Fitting a minibinder to a mixed polar and nonpolar site on phosphoribosylanthranilate isomerase

A site that mixes hydrocarbon with charge poses a chemical dilemma: a binder must cover the nonpolar groups without stripping water from polar ones that it cannot pair. This site on phosphoribosylanthranilate isomerase from Candidatus Colwellbacteria sets phenylalanine, isoleucine and proline among amides, an arginine and glutamates.

Target sequence: MNNFQLFLEIARHLNKINITPILYGSLGLSIAIRTPLTINDVDILVPDEFIKEKWPELMEEVTSLDFELKDEKEHEFIRGAETIAFASYKTLEDVSFTTNDLQKTEEENVSFYTLSPEQCLAVYQYCLKDSYRQDTKKKTDSEKIILIENYLKKNNN

Starting minibinder, 93 residues: LSPELRAKLERLADSIVESRPPGSYFYTFMNALLSVQNIGEAEGDEEAAEEVIEILEEAREAVEGSDLSPEEKELAIQKAIGERFREFLEEQQ

The two are predicted to dock like this:
Amino acid sequence: MNNFQLFLEIARHLNKINITPILYGSLGLSIAIRTPLTINDVDILVPDEFIKEKWPELMEEVTSLDFELKDEKEHEFIRGAETIAFASYKTLEDVSFTTNDLQKTEEENVSFYTLSPEQCLAVYQYCLKDSYRQDTKKKTDSEKIILIENYLKKNNN
Amino acid sequence: LSPELRAKLERLADSIVESRPPGSYFYTFMNALLSVQNIGEAEGDEEAAEEVIEILEEAREAVEGSDLSPEEKELAIQKAIGERFREFLEEQQ
Repeated sequence: MNNFQLFLEIARHLNKINITPILYGSLGLSIAIRTPLTINDVDILVPDEFIKEKWPELMEEVTSLDFELKDEKEHEFIRGAETIAFASYKTLEDVSFTTNDLQKTEEENVSFYTLSPEQCLAVYQYCLKDSYRQDTKKKTDSEKIILIENYLKKNNN
Repeated sequence: LSPELRAKLERLADSIVESRPPGSYFYTFMNALLSVQNIGEAEGDEEAAEEVIEILEEAREAVEGSDLSPEEKELAIQKAIGERFREFLEEQQ
């Protein structure tokens, strides 16, 4: 099972509790620019309440799928070799997006949001400027910016 | 190609062609792409996987550049992937 199939499995269950997840991180980028990338985990954005007061509901749903909580601070879960991490929709406020700006997609009766290549670019440009971000991650962010810019040039996007 | 890699790629190609109803263009292409990458990593032959990924990219570009409607492109990408996989595997014998 590839990481996109894993995302769809998770998203199907999140839809049952009225969550429309955002496919984020390097998997979201891989899909946006149609380029396979090295993906170590699946990053998922959910409504802020599920990171805060409704965290027990999200945790119960995810653990019902045989995931184990690995890091409560980072909202990270593991199941064998599979790693997923949750963050808030409010992550997008740093780049001035809301879910209203995102493409809503339906696959196999699963609803989720994706970022465009331009929206991914804004995210990585913001990450590059963040003073708390490690220098090694900024190098990776710069490499991803180059990939996105090359994609946009080739596809006139 | 190892026999294990060939068998996994053949099953993937059959699964894509036999999908009913067809997945969206987005799902069909990305599922194929990421599945080939995963198979190549599992079988320790990432170079062969890259060759197949290039074939998938060529199929995507041909369909995306066509005059087909969005609905027609969804069926076309499914067929193009299946045909290109089959041709690639026959050339490897």

All structures and effects on binding described here come from computation rather than experiment. Each candidate is made from the best design so far, called the template. Changes are always in the binder, and target residues are identified as such.

The first candidate changes Leu33, which rests against target Pro36 from helix 2, to Ala. Carrying this change, the binder is predicted to bind like the template, which is kept. Alanine still reaches the proline, suggesting that a methyl group suffices here.

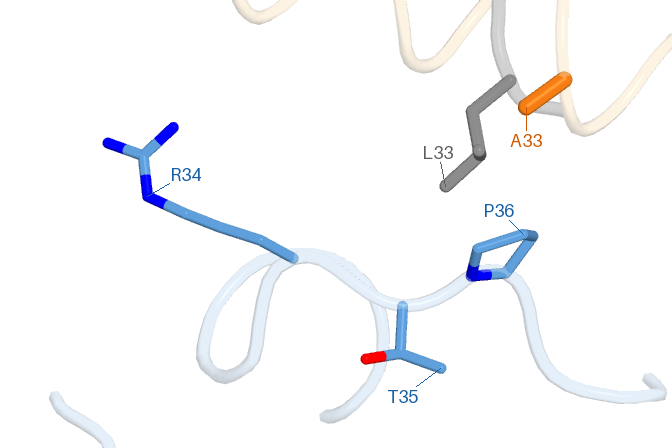
Leu33 to Ala, with the old side chain gray, the new one orange, and target Arg34, Thr35 and Pro36 blue. Each close-up shows one of several predicted models, with close polar atoms joined by dashes; the discussion ignores those that don't recur across predictions.

Ser24, a loop residue hydrogen-bonded to target Glu107, is changed to Asp. Computationally, this binder compares favorably with the template and replaces it. The binder shifts, Asp24 forms a salt bridge with target Arg34, and Phe29 meets target Pro36. The charge pairing, the repositioning or both may supply the gain.

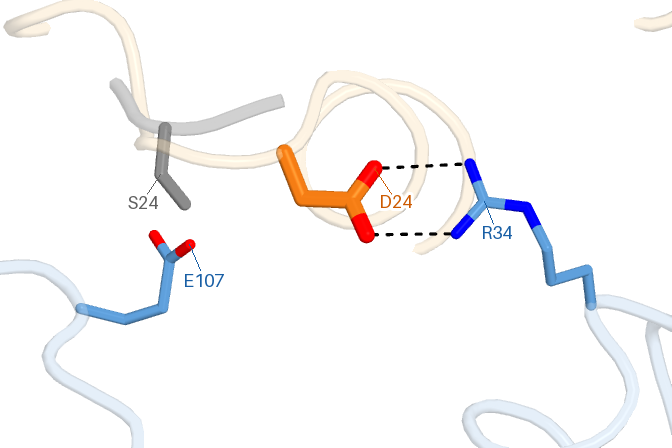
Ser24 to Asp, with target Arg34 and Glu107.

The next candidate combines Ser19 to Asp and Pro21 to Ser, at loop positions without lasting target contact, with Leu33 to Ala beside target Pro36. This variant is a stronger predicted binder and becomes the template. Tyr25 now hydrogen-bonds to target Arg34 as the Asp24 salt bridge disappears, and Met30 settles against target Arg34 and Pro36. Since Ala33 alone was neutral earlier, the loop changes may be acting indirectly.

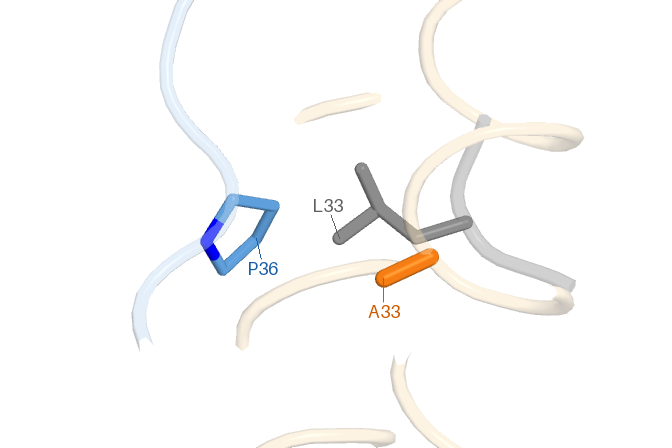
Leu33 to Ala, with target Pro36.

Pro22 to Lys in the loop and Glu50 to Ala in helix 3 alter residues that make no persistent contact with the target. Carrying both, the binder is expected to bind better than the template, and both are retained. Neither new residue engages the target, so contacts do not explain the gain.

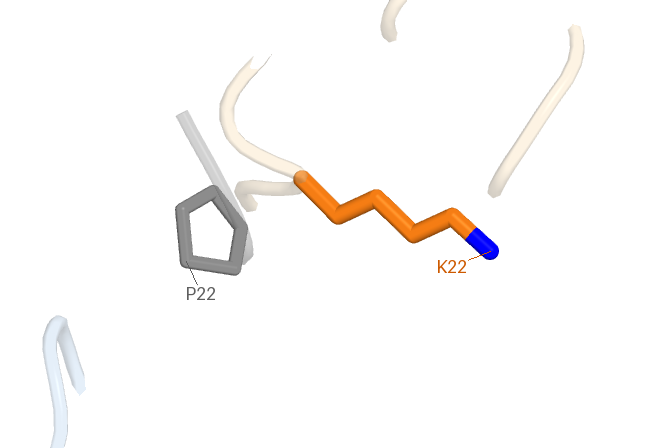
Pro22 to Lys, with no target residue near enough to draw.

Tyr27 to Gln, Leu34 to Lys and Glu61 to Asp come together. Tyr27 lies against target Phe4, Ile31, Thr105, Glu107 and Phe112, and Leu34 against target Asn2, Phe4 and Pro36, while Glu61 has no stable partner. Computationally, this binder compares very unfavorably with the template and is dropped. No reliable binding arrangement emerges. Placing polar groups on a largely nonpolar patch is a plausible cause, though no single change is isolated.

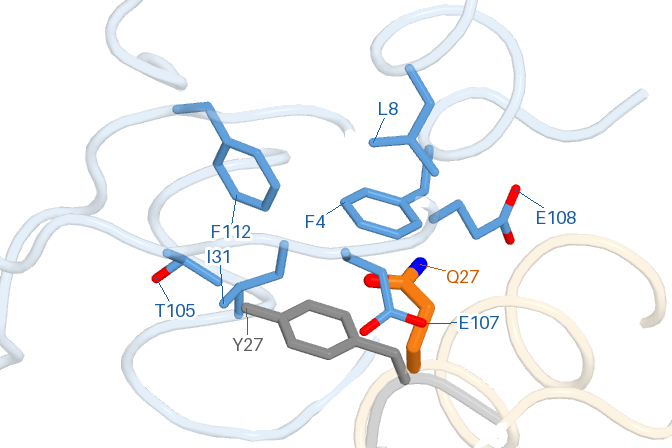
Tyr27 to Gln, overlaid on the earlier pose, with target Phe4, Ile31, Glu107 and Phe112.

Met30 to Gln and Ala33 to Tyr both alter contacts with target Pro36; Met30 also covers target Ile31 and Arg34. This variant is a far weaker predicted binder than the template, which stands. Gln30 hydrogen-bonds to target Ser30 and Tyr33 stays on the proline, but Gln37 loses its bond to the backbone of target Leu37. The new hydrogen bond may not repay the lost methionine packing, and the ring may displace its neighbors.

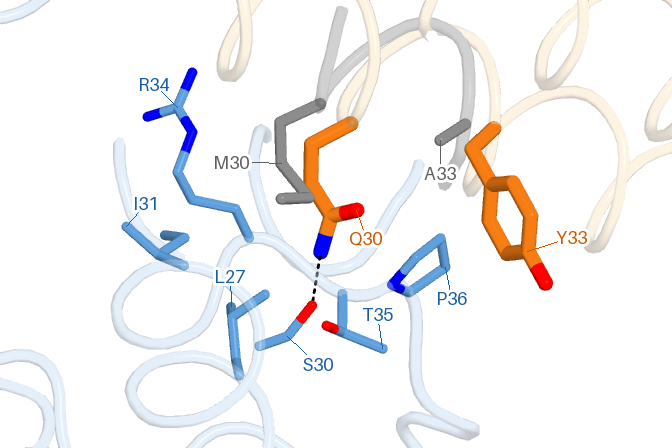
Met30 to Gln and Ala33 to Tyr, with target Ser30, Ile31, Arg34 and Pro36.

Asp19 to Ser, outside the contact surface, accompanies Arg60 to Phe, which removes a positive charge near target Arg34. Carrying these, the binder is predicted to bind worse than the template and is set aside. Phe60 only grazes the arginine, and Tyr25 loses its bond to it. Any relief of repulsion is apparently outweighed, perhaps through the loop change.

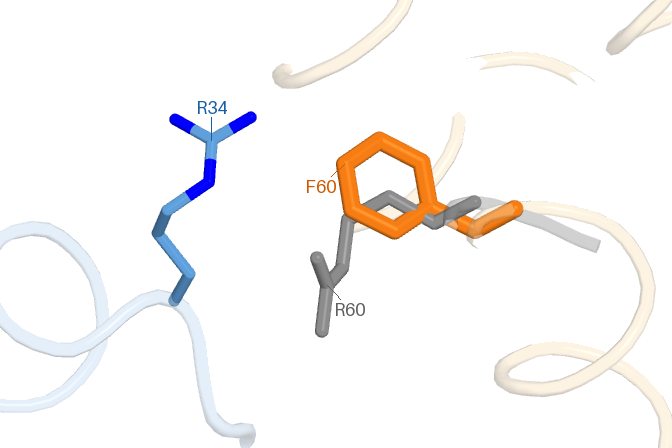
Arg60 to Phe, with target Arg34.

Another candidate joins Asp24 to Pro, Ala33 to Leu and Leu34 to Phe. Asp24 brushes target Glu107, Ala33 meets target Pro36, and Leu34 touches target Asn2, Phe4 and Pro36. In the computation, this binder fares far worse than the template and is discarded. Phe34 additionally reaches target Leu27, Ser30 and Ile31, but Met30 leaves the proline and Tyr25 loses its hydrogen bond. Added bulk or a stiffened loop may disturb the surrounding fit.

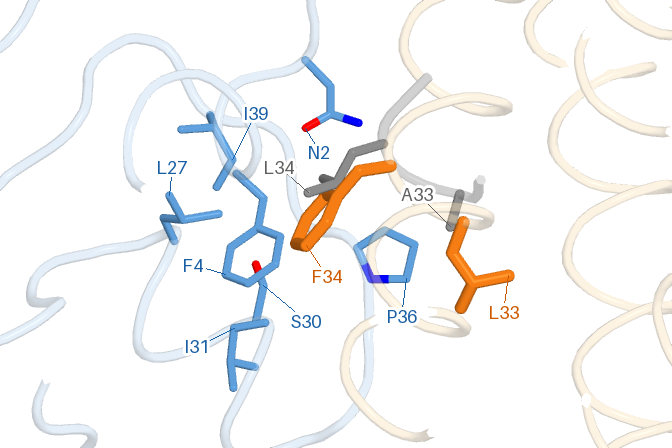
Leu34 to Phe and Ala33 to Leu, with target Asn2, Phe4, Leu27, Ile31 and Pro36.

Gln37 to Tyr, Glu57 to His and Glu64 to Trp follow. Gln37 bonds to the backbone of target Leu37, Glu57 skims target Thr35 and Pro36, and Glu64 forms a salt bridge with target Arg34. This variant is modelled as a much weaker binder than the template and is not kept. It cannot be placed reliably on the target, possibly because rings replace two specific polar interactions.

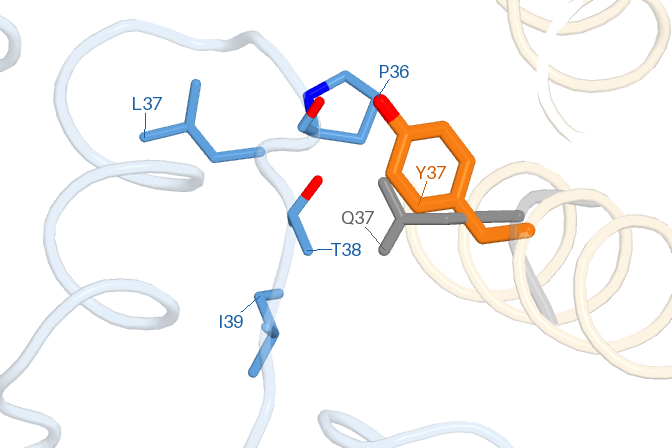
Gln37 to Tyr, overlaid on the earlier pose, with target Pro36, Leu37, Thr38 and Ile39.

Phe29 to Tyr and Arg60 to Tyr are combined with Ile55 to Leu and Lys79 to Arg. Phe29 lightly touches target Arg34 and Pro36, Arg60 sits near that same arginine, and the other two lack regular contacts. Carrying all four, the binder is predicted to bind better and becomes the template. Tyr29 hydrogen-bonds to the backbone of target Arg34, while Tyr60 grazes that residue without repelling it. Both may help, although Tyr25 and Gln37 lose their hydrogen bonds.

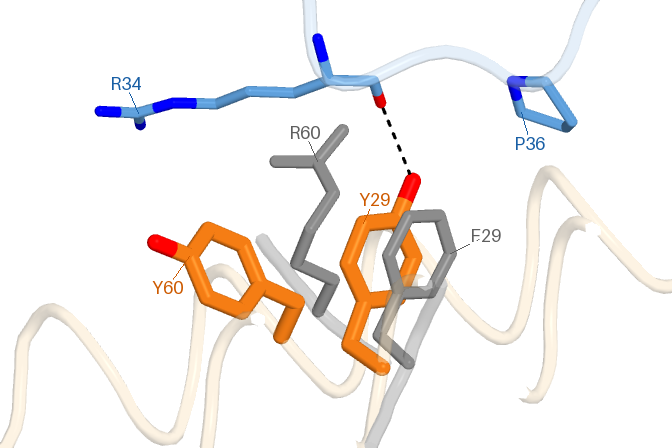
Phe29 to Tyr and Arg60 to Tyr, with target Arg34 and Pro36.

Lys22 to Gln alters a marginal contact with target Glu108, and Tyr27 to Phe alters the ring lying on target Phe4, Ile31, Thr105 and Glu107. Computationally, the binder with both performs comparably to the template, which remains. Gln22 has no lasting contact, while Phe27 keeps the ring's partners and adds target Phe112. The ring therefore seems more important than its hydroxyl.

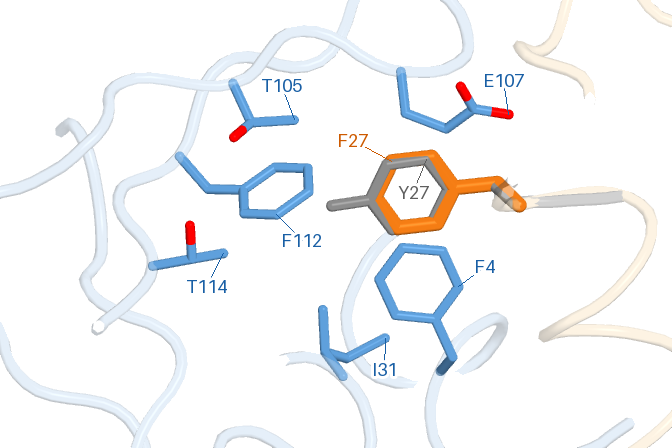
Tyr27 to Phe, with target Phe4, Ile31, Thr105, Glu107 and Phe112.

Phe26, which contacts target Ile31 and Arg34, is changed to Leu. This variant is a stronger predicted binder and takes over as template. Leu26 keeps only the arginine contact, and Tyr29 and Tyr60 now press against that residue too. The smaller side chain may let them close around it.

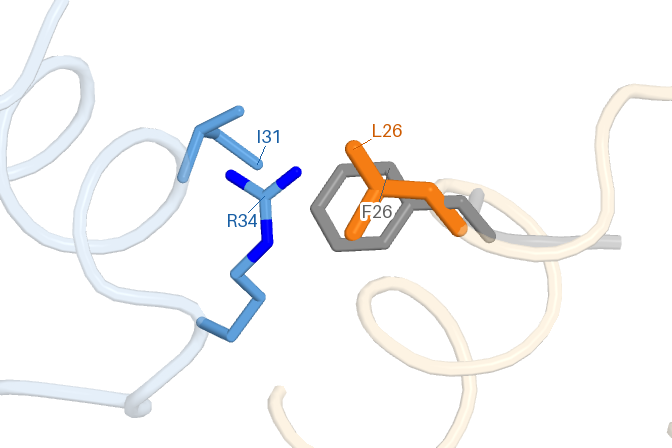
Phe26 to Leu, with target Ile31 and Arg34.

Asn38 to Ala shortens a residue touching target Asn2, alongside Val63 to Ile and Phe85 to Met at positions without sustained contact. Carrying these, the binder is expected to bind better than the template, and all three are adopted. None of the new residues holds a target contact, leaving the improvement unexplained.

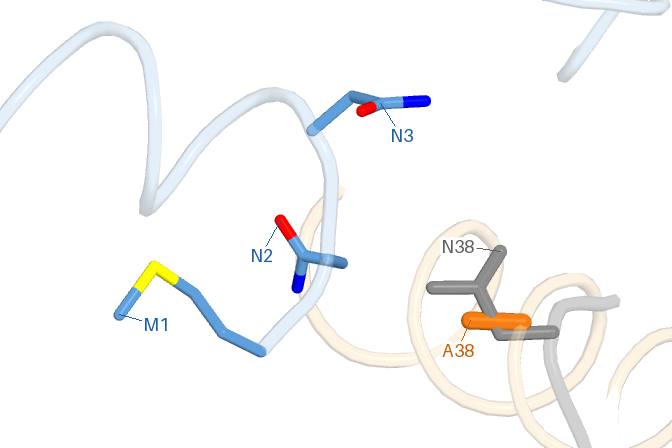
Asn38 to Ala, with target Met1, Asn2 and Asn3.

Leu26 to Phe, Tyr27 to Phe and Tyr29 to Leu are tried together. Leu26 and Tyr29 lie against target Arg34, Tyr29 also bonding to its backbone, while Tyr27 occupies the patch around target Phe4. Computationally, this binder compares unfavorably with the template and is dropped. Phe26 spreads its contacts and Phe27 keeps part of its patch, but Leu29 moves to target Pro36 without the hydrogen bond. Since Phe27 was tolerated earlier, positions 26 and 29 are the likelier causes.

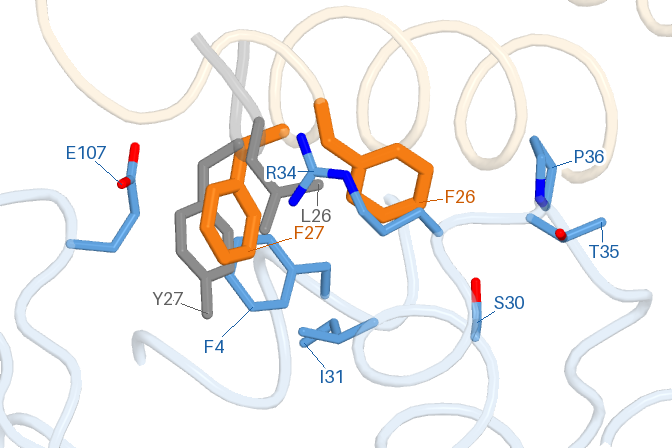
Tyr27 to Phe and Leu26 to Phe, with target Phe4, Ile31, Arg34 and Glu107.

Leu34, now against target Asn2, Leu27 and Pro36, is changed to Met. This variant is a weaker predicted binder than the template, so leucine stays. Met34 loses the proline, and Gln37 loses its backbone bond to target Leu37, which the template had regained. Branched leucine probably fits this spot better than a flexible, unbranched chain.

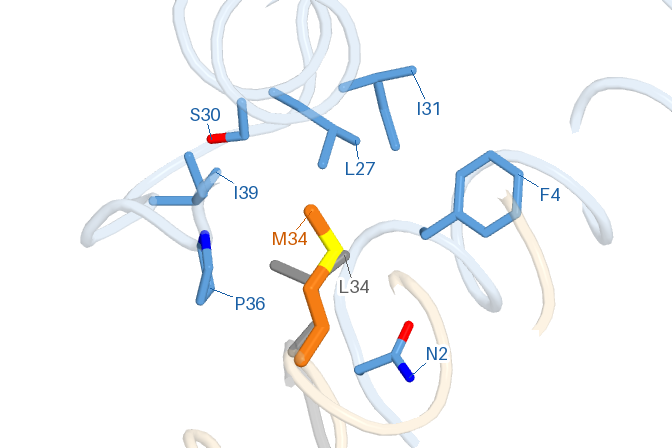
Leu34 to Met, with target Asn2, Leu27 and Pro36 among the surrounding residues.

The best design overall is the template that acquired Ala38, Ile63 and Met85. It also carries Asp19, Ser21, Lys22, Asp24, Leu26, Tyr29, Ala33, Ala50, Leu55, Tyr60 and Arg79. It is predicted to bind far better than the start, with a confidently modelled interface.

Final sequence: LSPELRAKLERLADSIVEDRSKGDYLYTYMNAALSVQAIGEAEGDEEAAAEVIELLEEAYEAIEGSDLSPEEKELAIQRAIGERMREFLEEQQ

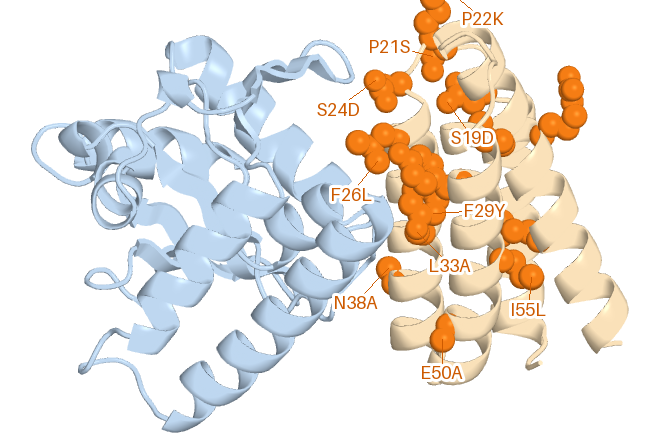
The final complex, with the target pale blue, the binder pale orange, and side chains that differ from the start as orange spheres.

The predictions favor an interface carried by helix 2, with an aromatic ring at 27 against target Phe4 and Ile31, methionine at 30 over target Ile31, and leucine at 34 beside target Pro36, where alanine suffices at 33. Around target Arg34, they favor leucine at 26, a backbone-bonding tyrosine at 29 and tyrosine at 60, although the tyrosines were introduced only together. Polar contacts complete the modelled site: Asn31 with target Asn2 and Gln5, Ser35 with target Asn2, Gln37 with the backbone of target Leu37, and Glu61 with target Lys154.

Single changes argue against methionine at 34 and phenylalanine at 26. Less directly, combined changes argue against glutamine at 27 or 30, lysine at 34, leucine at 29, and large rings at 33, 34, 37 or 64. On this surface, a side chain that touches more of the target does not necessarily improve predicted binding.